# Designing a nanobody against a recombinase catalytic domain

The target is a resolvase/invertase-type recombinase catalytic domain-containing protein from Flavonifractor plautii: MRDKKNRLRVAIYMRVAQKEQCEEAVTAMKSQEAVLEQITQNSGNVIVGRFEDYGSGIDYRRPGLCAALEMVKSGQADALLMKNENRLGRNVSENLRLVAALRKTGRRIFFADNLIW

The starting binder is a nanobody (VHH) of 118 residues: QVQLQESGGGLVQAGGSLRLSCAASAALSDDNIVGWYRQAPGKERAAAAAASSGGSTHAADSVKGRFTISRDNAKNTVYLQMNSLKPEDTAVYYCAADDGSGYTMAYWGQGTQVTVSS

This is the structural model for those sequences.
């Protein structure tokens, strides 16, 4: 368990590619959320926000992502956590640019599939 | 450059409904994400709902199924339909729009008070 002085406030972000919220899509969304919650709690960190989008990772102007980024940029969260880079988006160059921009402001972004806190 | 003005707040009994409106002084583009944030007494401002111009929406878990964001691009207006209101929904509600990047909420209204009595 992480010491209270080093505890991160984490915003978790989930995305499934299906635009329609069918049973499969909802189940996949809940599965991502459960994994991210477990990882965050097991590391002694605290979830301060949960954000989700149903839709393609091609367009980065997603309402859930926008809200998640706002929480992190405002300083209400120390870090953004999602399953992997594909949850952020499908464009490698855009992902690298966004990650770099976020880190330049002192904020953190983590990907559960290869997580190093 | 874009000015946002909220209206429709007020006092309502628990279980009631309110519809908030947010007028934009200039046309919001297809690139803008719009949203409603709220700040309850003693709490930080948090997203309640957000929408893209293409119709995708996000709502916080605490309001899912009860709050619906919509946007009328022809009228440059964003709405928040709030149903089944609870005392914990009492807050100042702010309309917001990003700068078109998807990354930065750049425009904020002055806020409108919603008070839900038990």
């Amino acid at each position: 368990m992480r010491d209270k002085k080093n505890r991160l406030r984490v915003a978790i972000y989930m995305r499934v590619a299906q635009k329609e919220q069918c049973e499969e899509a909802v189940t996949a969304m809940k599965s991502q959320e459960a994994v991210l919650e477990q990882i965050t709690q097991n590391s002694g960190n605290v979830i301060v926000g949960r954000f989700e989008d149903y839709g393609s990772g091609i367009d980065y102007r997603r309402p859930g992502l926008c809200a998640a980024l706002e929480m992190v940029k405002s300083g209400q969260a120390d870090a953004l956590l999602m399953k992997n880079e594909n949850r952020l988006g499908r464009n490698v160059s855009e992902n690298l640019r966004l990650v770099a921009a976020l880190r330049k402001t002192g904020r953190r972004i983590f990907f559960a599939d290869n997580l190093i806190w | 450059q874009v000015q946002l003005q909220e209206s429709g707040g007020g006092l309502v009994q628990a279980g009631g409904s309110l519809r908030l409106s947010c007028a934009a002084s200039a046309a919001l583009s297809d690139d803008n994400i719009v949203g409603w944030y709220r700040q309850a007494p003693g709490k930080e401002r948090a997203a309640a709902a957000a929408a893209s111009s293409g119709g995708s929406t996000h709502a916080a878990d605490s309001v899912k199924g009860r709050f619906t964001i919509s946007r009328d691009n022809a009228k440059n207006t964003v709405y928040l339909q709030m149903n089944s209101l609870k005392p914990e929904d009492t807050a100042v509600y702010y309309c917001a729009a990003d700068d078109g990047s998807g990354y930065t909420m750049a425009y904020w209204g002055q806020g409108t008070q919603v008070t839900v009595s038990s």

The site centres on a target loop, Tyr60 to Arg62, and the helix that follows it from Pro63 to Lys73. Beside them lie a strand carrying Phe51 and Glu52 and another helix running from Glu94 to Ala101. Residues are numbered sequentially along each chain, without an antibody numbering scheme.

All structures and outcomes here are computational predictions, and none comes from an assay. Each variant carries one substitution in the binder and is compared with the reference, meaning the best design so far.

## CDR2 and the surface around target Pro63

What does A50Y do? Ala50, in the binder's CDR2, rests against target Pro63. The substitution is predicted to be severely damaging. The variant has no reliable placement on the target, so its contacts cannot be read. Probably a space that suits a methyl group cannot hold a tyrosine ring.

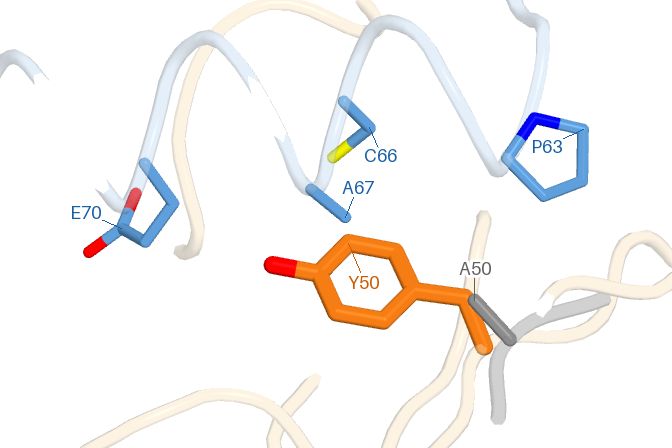
A50Y is shown with target Pro63, Cys66, Ala67 and Glu70, with the old side chain gray, the new one orange and the target blue, as in all close-ups. Dashes in these pictures mark polar contacts in a single prediction; only those that persist from model to model count as bonds in the text.

How does S56L fare? The binder's Ser56 also lies against target Pro63. Leucine here is predicted to be very damaging. It still meets the proline, so the contacts do not explain the loss. One possibility is that this position is partly exposed to water and suits a polar side chain.

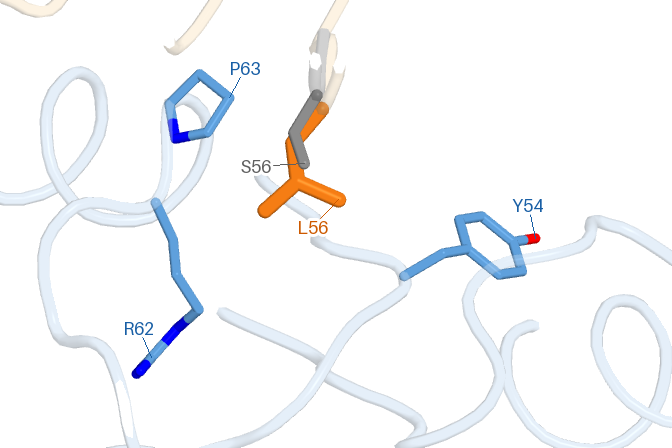
S56L is shown with target Tyr54, Arg62 and Pro63.

## CDR3 and the neighbouring loops

What follows from G100A? Gly100, in the binder's CDR3, only grazes target Arg61. The added methyl group is predicted to be highly damaging. Ala100 makes equally little contact, but other binder residues adjust. Met105 gains a backbone hydrogen bond to target Glu70, His58 loses its bond to the backbone of target Glu52, and Tyr103 leaves target Leu69. Glycine may permit a loop shape that other residues strain to adopt.

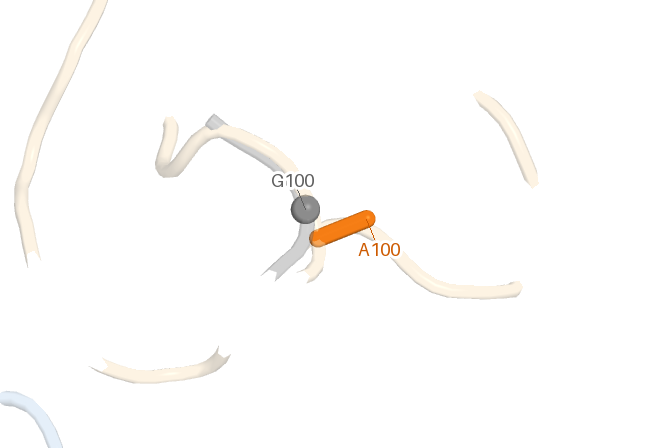
G100A is shown with no target residue close enough to draw.

And G100N, which gives that same glycine near target Arg61 a polar side chain? It is predicted to be damaging, though less so than alanine. Asn100 hardly reaches the arginine, and the binder's Met105 again gains a backbone bond to target Glu70. Since the larger residue costs less, bulk is an unlikely explanation. Backbone shape fits better, because asparagine adopts glycine-like conformations more readily than alanine does.

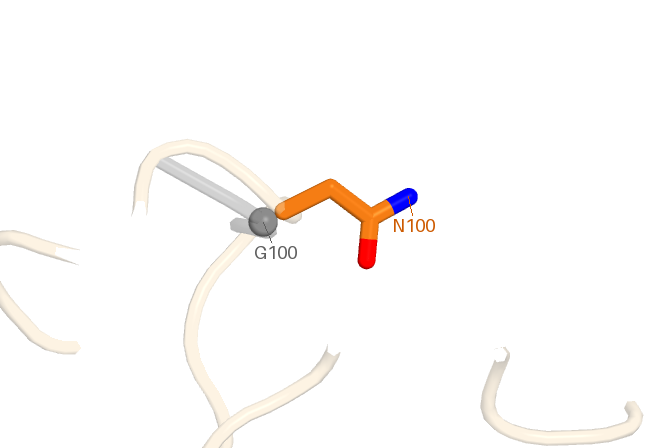
G100N is shown with no target residue near enough to appear.

What is the effect of Y103F? The binder's Tyr103 contacts target Leu69 and Leu98, hydrogen-bonds to Glu94, and makes a backbone hydrogen bond with Lys73. Removing its hydroxyl is predicted to be severely damaging. Phe103 keeps the leucine contacts and the backbone bond, and now nestles against target Lys73 and Ala101, but the Glu94 bond is gone. The binder shifts, and its His58 loses the bond to target Glu52. The hydroxyl probably helps fix the ring in place.

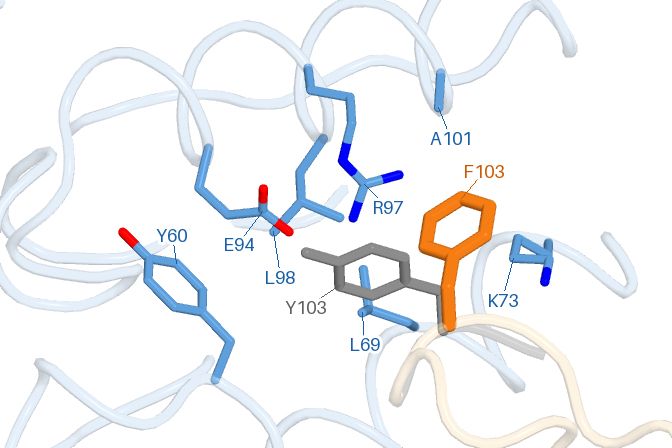
Y103F is shown among target Tyr60, Leu69, Lys73, Glu94, Arg97, Leu98 and Ala101.

How does the interface respond to I33F? Ile33, in the binder's CDR1, sits against target Arg61 and Cys66. The prediction is that phenylalanine is very damaging, and no dependable bound structure emerges. Both side chains are hydrophobic, so the likely trouble is the size and shape of the rigid ring.

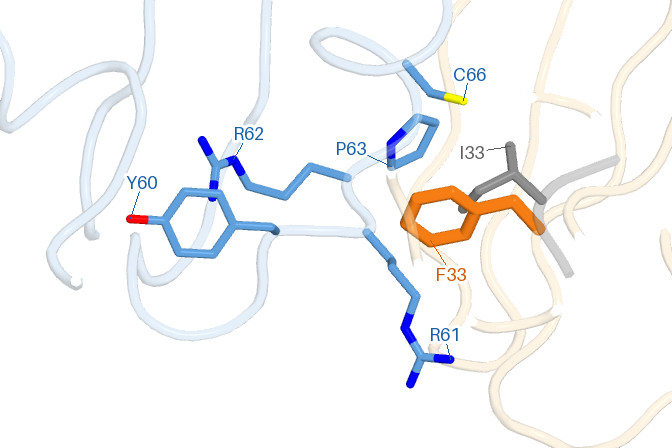
I33F is shown with target Tyr60, Arg61, Arg62, Pro63 and Cys66.

What about Y103K? It puts a positive charge in place of the tyrosine that touches target Leu69 and Leu98 and bonds to Glu94 and Lys73. This is predicted to be strongly damaging. Lys103 reaches both leucines and forms a salt bridge with Glu94, but lacks the backbone bond to Lys73. Together with Y103F, this suggests that the position needs both an aromatic ring and a hydrogen bond donor.

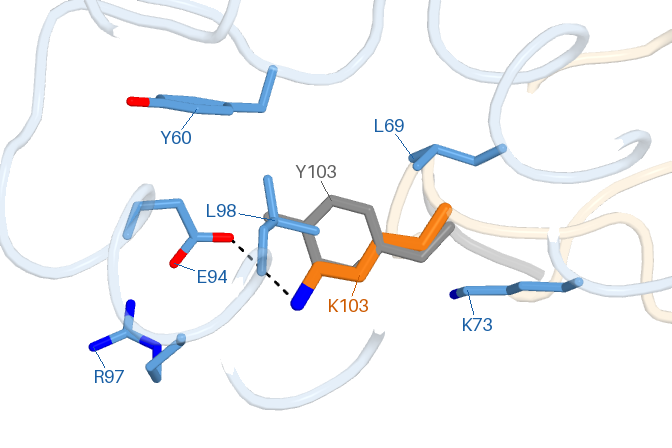
Y103K is shown with target Tyr60, Leu69, Lys73, Glu94, Arg97 and Leu98.

Where does S52W lead? Ser52 is another small CDR2 residue of the binder that lies against target Pro63. Tryptophan is predicted to be highly damaging, leaving the binder's position uncertain. As at position 50, a large ring probably has no room so close to the target.

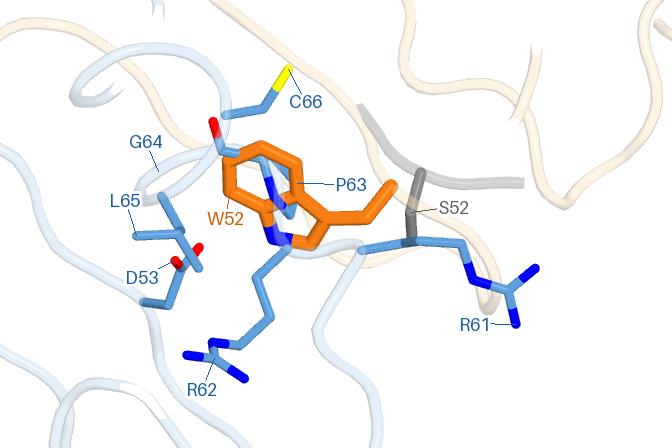
S52W is shown laid onto the earlier design's pose, near target Arg61, Arg62, Pro63, Gly64 and Cys66.

What does G102N bring? Gly102, in the binder's CDR3, makes only faint contact with target Arg61, Cys66 and Leu69. The substitution is predicted to be advantageous, and this variant becomes the reference. Asn102 hydrogen-bonds to target Arg97, as does the backbone of the binder's Ser101. At target Arg61, the binder's Asp98 gains a salt bridge, while Asp31 trades its own for a backbone hydrogen bond. The binder's His58 loses its bond to target Glu52, and its Asp61 moves away from the like charge of target Glu33. An amide suits an arginine partner, but the benefit may come from the whole rearrangement.

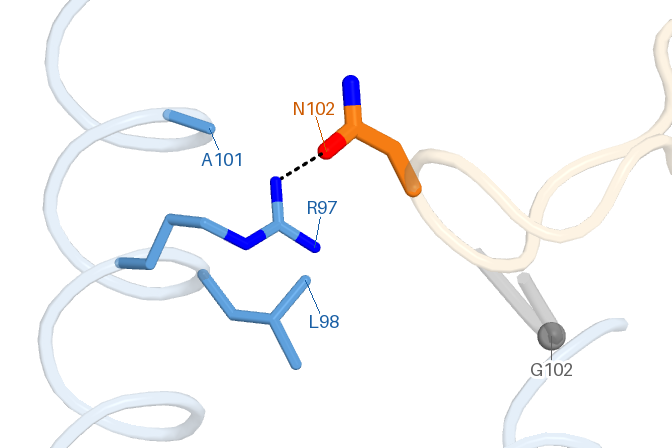
G102N is shown with the old binder laid onto the new pose, beside target Arg97, Leu98 and Ala101.

How does Y103F behave with Asn102 next to it? In the new reference, the binder's Tyr103 lies against target Tyr60, Arg61, Glu94 and Leu98, and still hydrogen-bonds to Glu94. Phenylalanine is again predicted to be severely damaging, this time without a trustworthy pose. The ring's neighbours differ between the two references while the Glu94 bond persists, which strengthens the case for the hydroxyl.

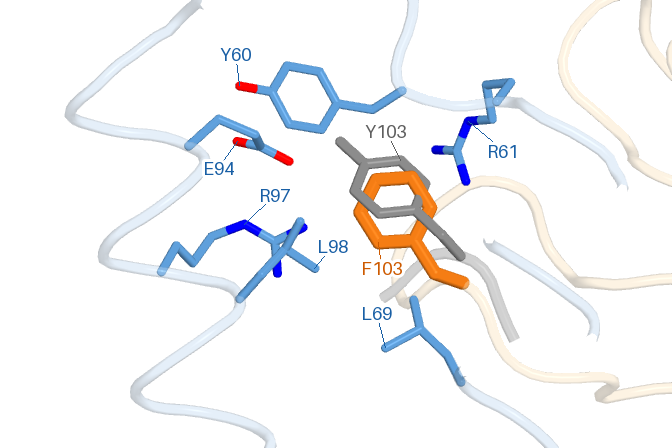
Y103F is shown with target Tyr60, Arg61, Leu69, Glu94, Arg97 and Leu98.

## CDR2 and CDR1 along the target's loop and strand

What happens with A51Y? The binder's Ala51 scarcely touches target Pro63. A tyrosine here is predicted to be very damaging. Its own contact with the proline stays marginal, and the binder's Ser52 now leans on that proline, so the contacts offer little explanation. This position usually faces into a nanobody's core, where a large ring could distort CDR2.

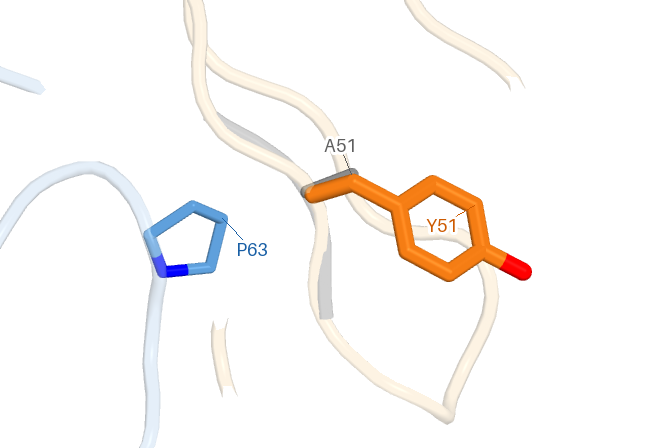
A51Y is shown with target Pro63.

What does H58W change? His58, in the binder's CDR2, lies across target Phe51, Pro63 and Gly64. The larger ring is predicted to be advantageous, so it joins Asn102 in the reference. Trp58 keeps those contacts and extends to target Glu52 and Ala67, while the binder's Ile33 loses touch with target Arg62. The broad indole probably covers more of this largely nonpolar patch between strand and helix.

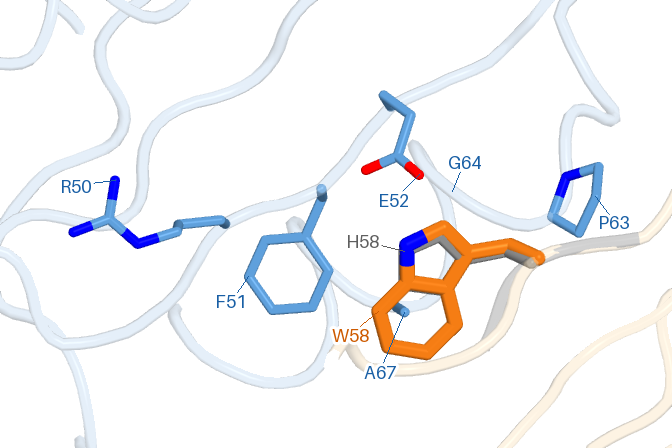
H58W is shown with target Arg50, Phe51, Glu52, Pro63, Gly64 and Ala67.

How does D31V compare? Asp31, in the binder's CDR1, rests against target Arg61 and shares a backbone hydrogen bond with it. Valine is predicted to be tolerated, with no clear gain, so the reference keeps aspartate. Val31 has no lasting target contact. The binder also loses the Asp98 salt bridge to target Arg61 and the bonds from Ser101 and Asn102 to target Arg97. New contacts may compensate, as its Asn32 meets target Arg61 and its Ile33 meets target Pro63. The lost polar links therefore seem replaceable.

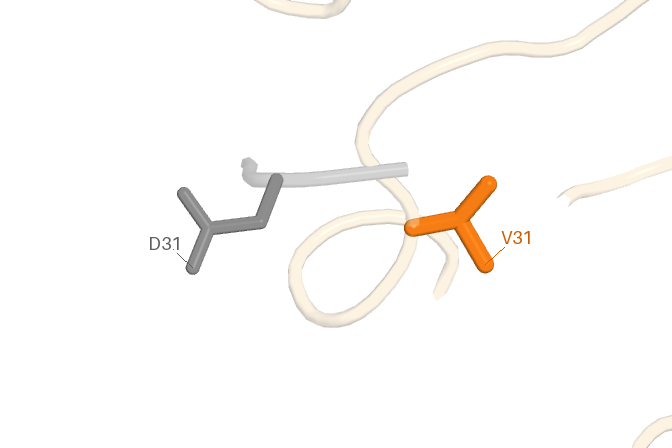
D31V is shown with the old binder laid onto the new pose and no target residue close enough to draw.

What comes of T57K? The binder's Thr57 just brushes target Pro63. The prediction is that lysine is tolerated, making no real difference, and it is not carried forward. Lys57 stays at the fringe of the interface, although the binder's Asp31 regains its salt bridge with target Arg61. The long side chain probably points into solvent.

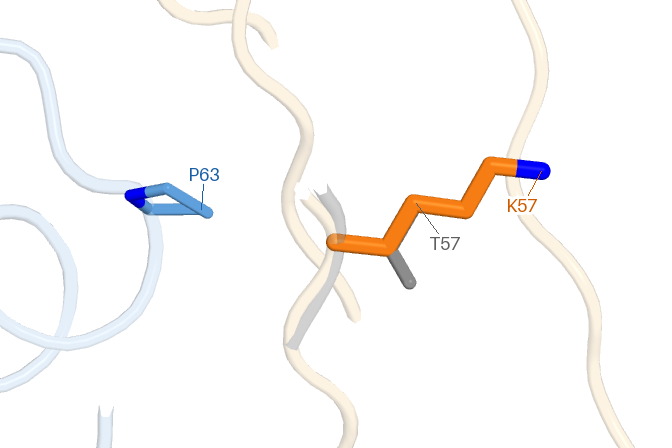
T57K is shown with target Pro63.

And S56N, at the binder serine that lies against target Pro63? Asparagine is predicted to be tolerated, about level with the reference, which retains serine. Asn56 preserves the proline contact. Leucine is similar in size yet costly, which points to a preference for polarity, although the two substitutions are made in different references.

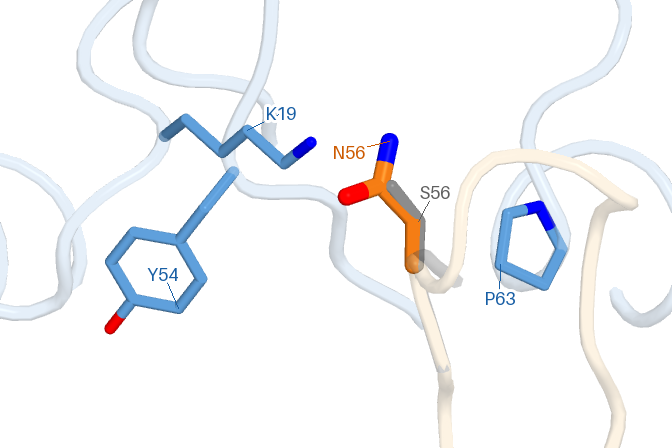
S56N is shown with target Lys19, Tyr54 and Pro63.

## CDR3 against the helix bearing target Glu70

What does M105R do? The binder's Met105 lies along target Cys66 and Glu70 and makes backbone hydrogen bonds with Glu70 and Lys73. Arginine is predicted to be damaging. Arg105 keeps only the contact with Glu70 and forms no salt bridge. The binder's Ile33 gains contact with target Pro63, but Thr104 leaves target Leu69, and Ser101 and Asn102 release target Arg97. Because D31V gives up those Arg97 bonds at no clear cost, the likelier cause is the loss of methionine's nonpolar fit and backbone bonds along the helix.

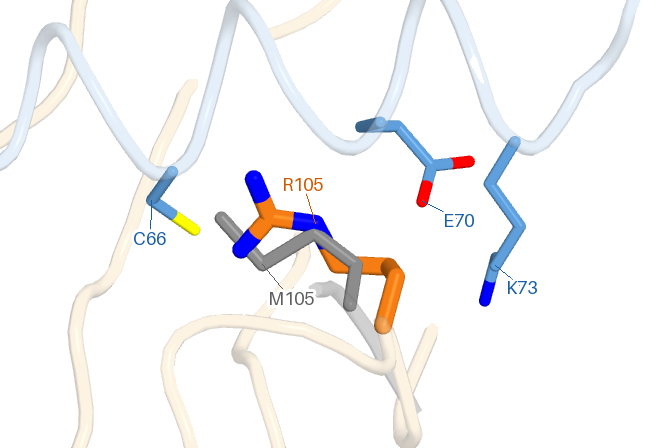
M105R is shown with target Cys66, Glu70 and Lys73.

How does T104V fare? The binder's Thr104 touches target Leu69, Glu70 and Lys73, and hydrogen-bonds to the lysine. Swapping its hydroxyl for a methyl group is predicted to be tolerated, leaving the reference unchanged. Val104 stays against Leu69 and Lys73 but loses the hydrogen bond and the Glu70 contact. The branched shape common to both residues may matter more than the hydroxyl.

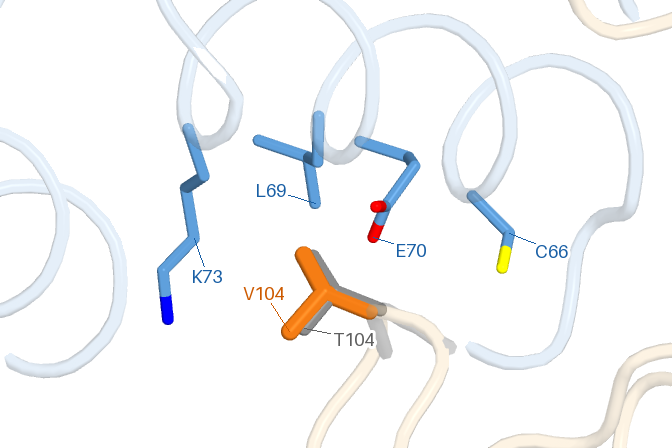
T104V is shown with target Cys66, Leu69, Glu70 and Lys73.

## What this target wants from a binder

The best design carries G102N and H58W and is predicted to be far better than the start, with a confidently modelled interface: QVQLQESGGGLVQAGGSLRLSCAASAALSDDNIVGWYRQAPGKERAAAAAASSGGSTWAADSVKGRFTISRDNAKNTVYLQMNSLKPEDTAVYYCAADDGSNYTMAYWGQGTQVTVSS

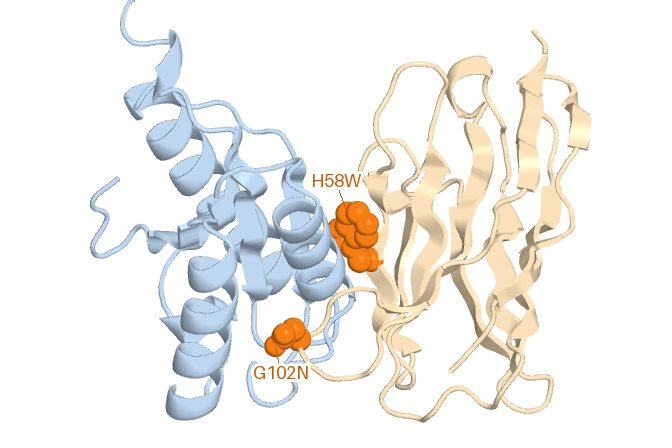
The whole final complex is shown with the target pale blue, the binder pale orange and the side chains that differ from the start as orange spheres.

The predictions favor a broad aromatic ring at binder position 58, covering target Phe51, Pro63, Gly64 and Ala67. In CDR3 they favor asparagine at 102 facing target Arg97, tyrosine at 103 donating a hydrogen bond to target Glu94, and methionine at 105 along target Cys66 and Glu70. Glycine is preferred at 100 and isoleucine at 33, both near target Arg61.

Near target Pro63, the predictions favor small residues at binder positions 50, 51 and 52, and a polar one at 56. Positions 31, 57 and 104 each accept the alternative tried. The binder's framework also contributes, with Tyr37 against target Glu70, Glu44 and Arg45 at target Gln76, and Lys64 paired with target Glu52, but no variant tests these.

The changes to avoid, according to the predictions, are large rings at 33 or 50 to 52, leucine at 56, alanine or asparagine at 100, phenylalanine or lysine at 103, and arginine at 105.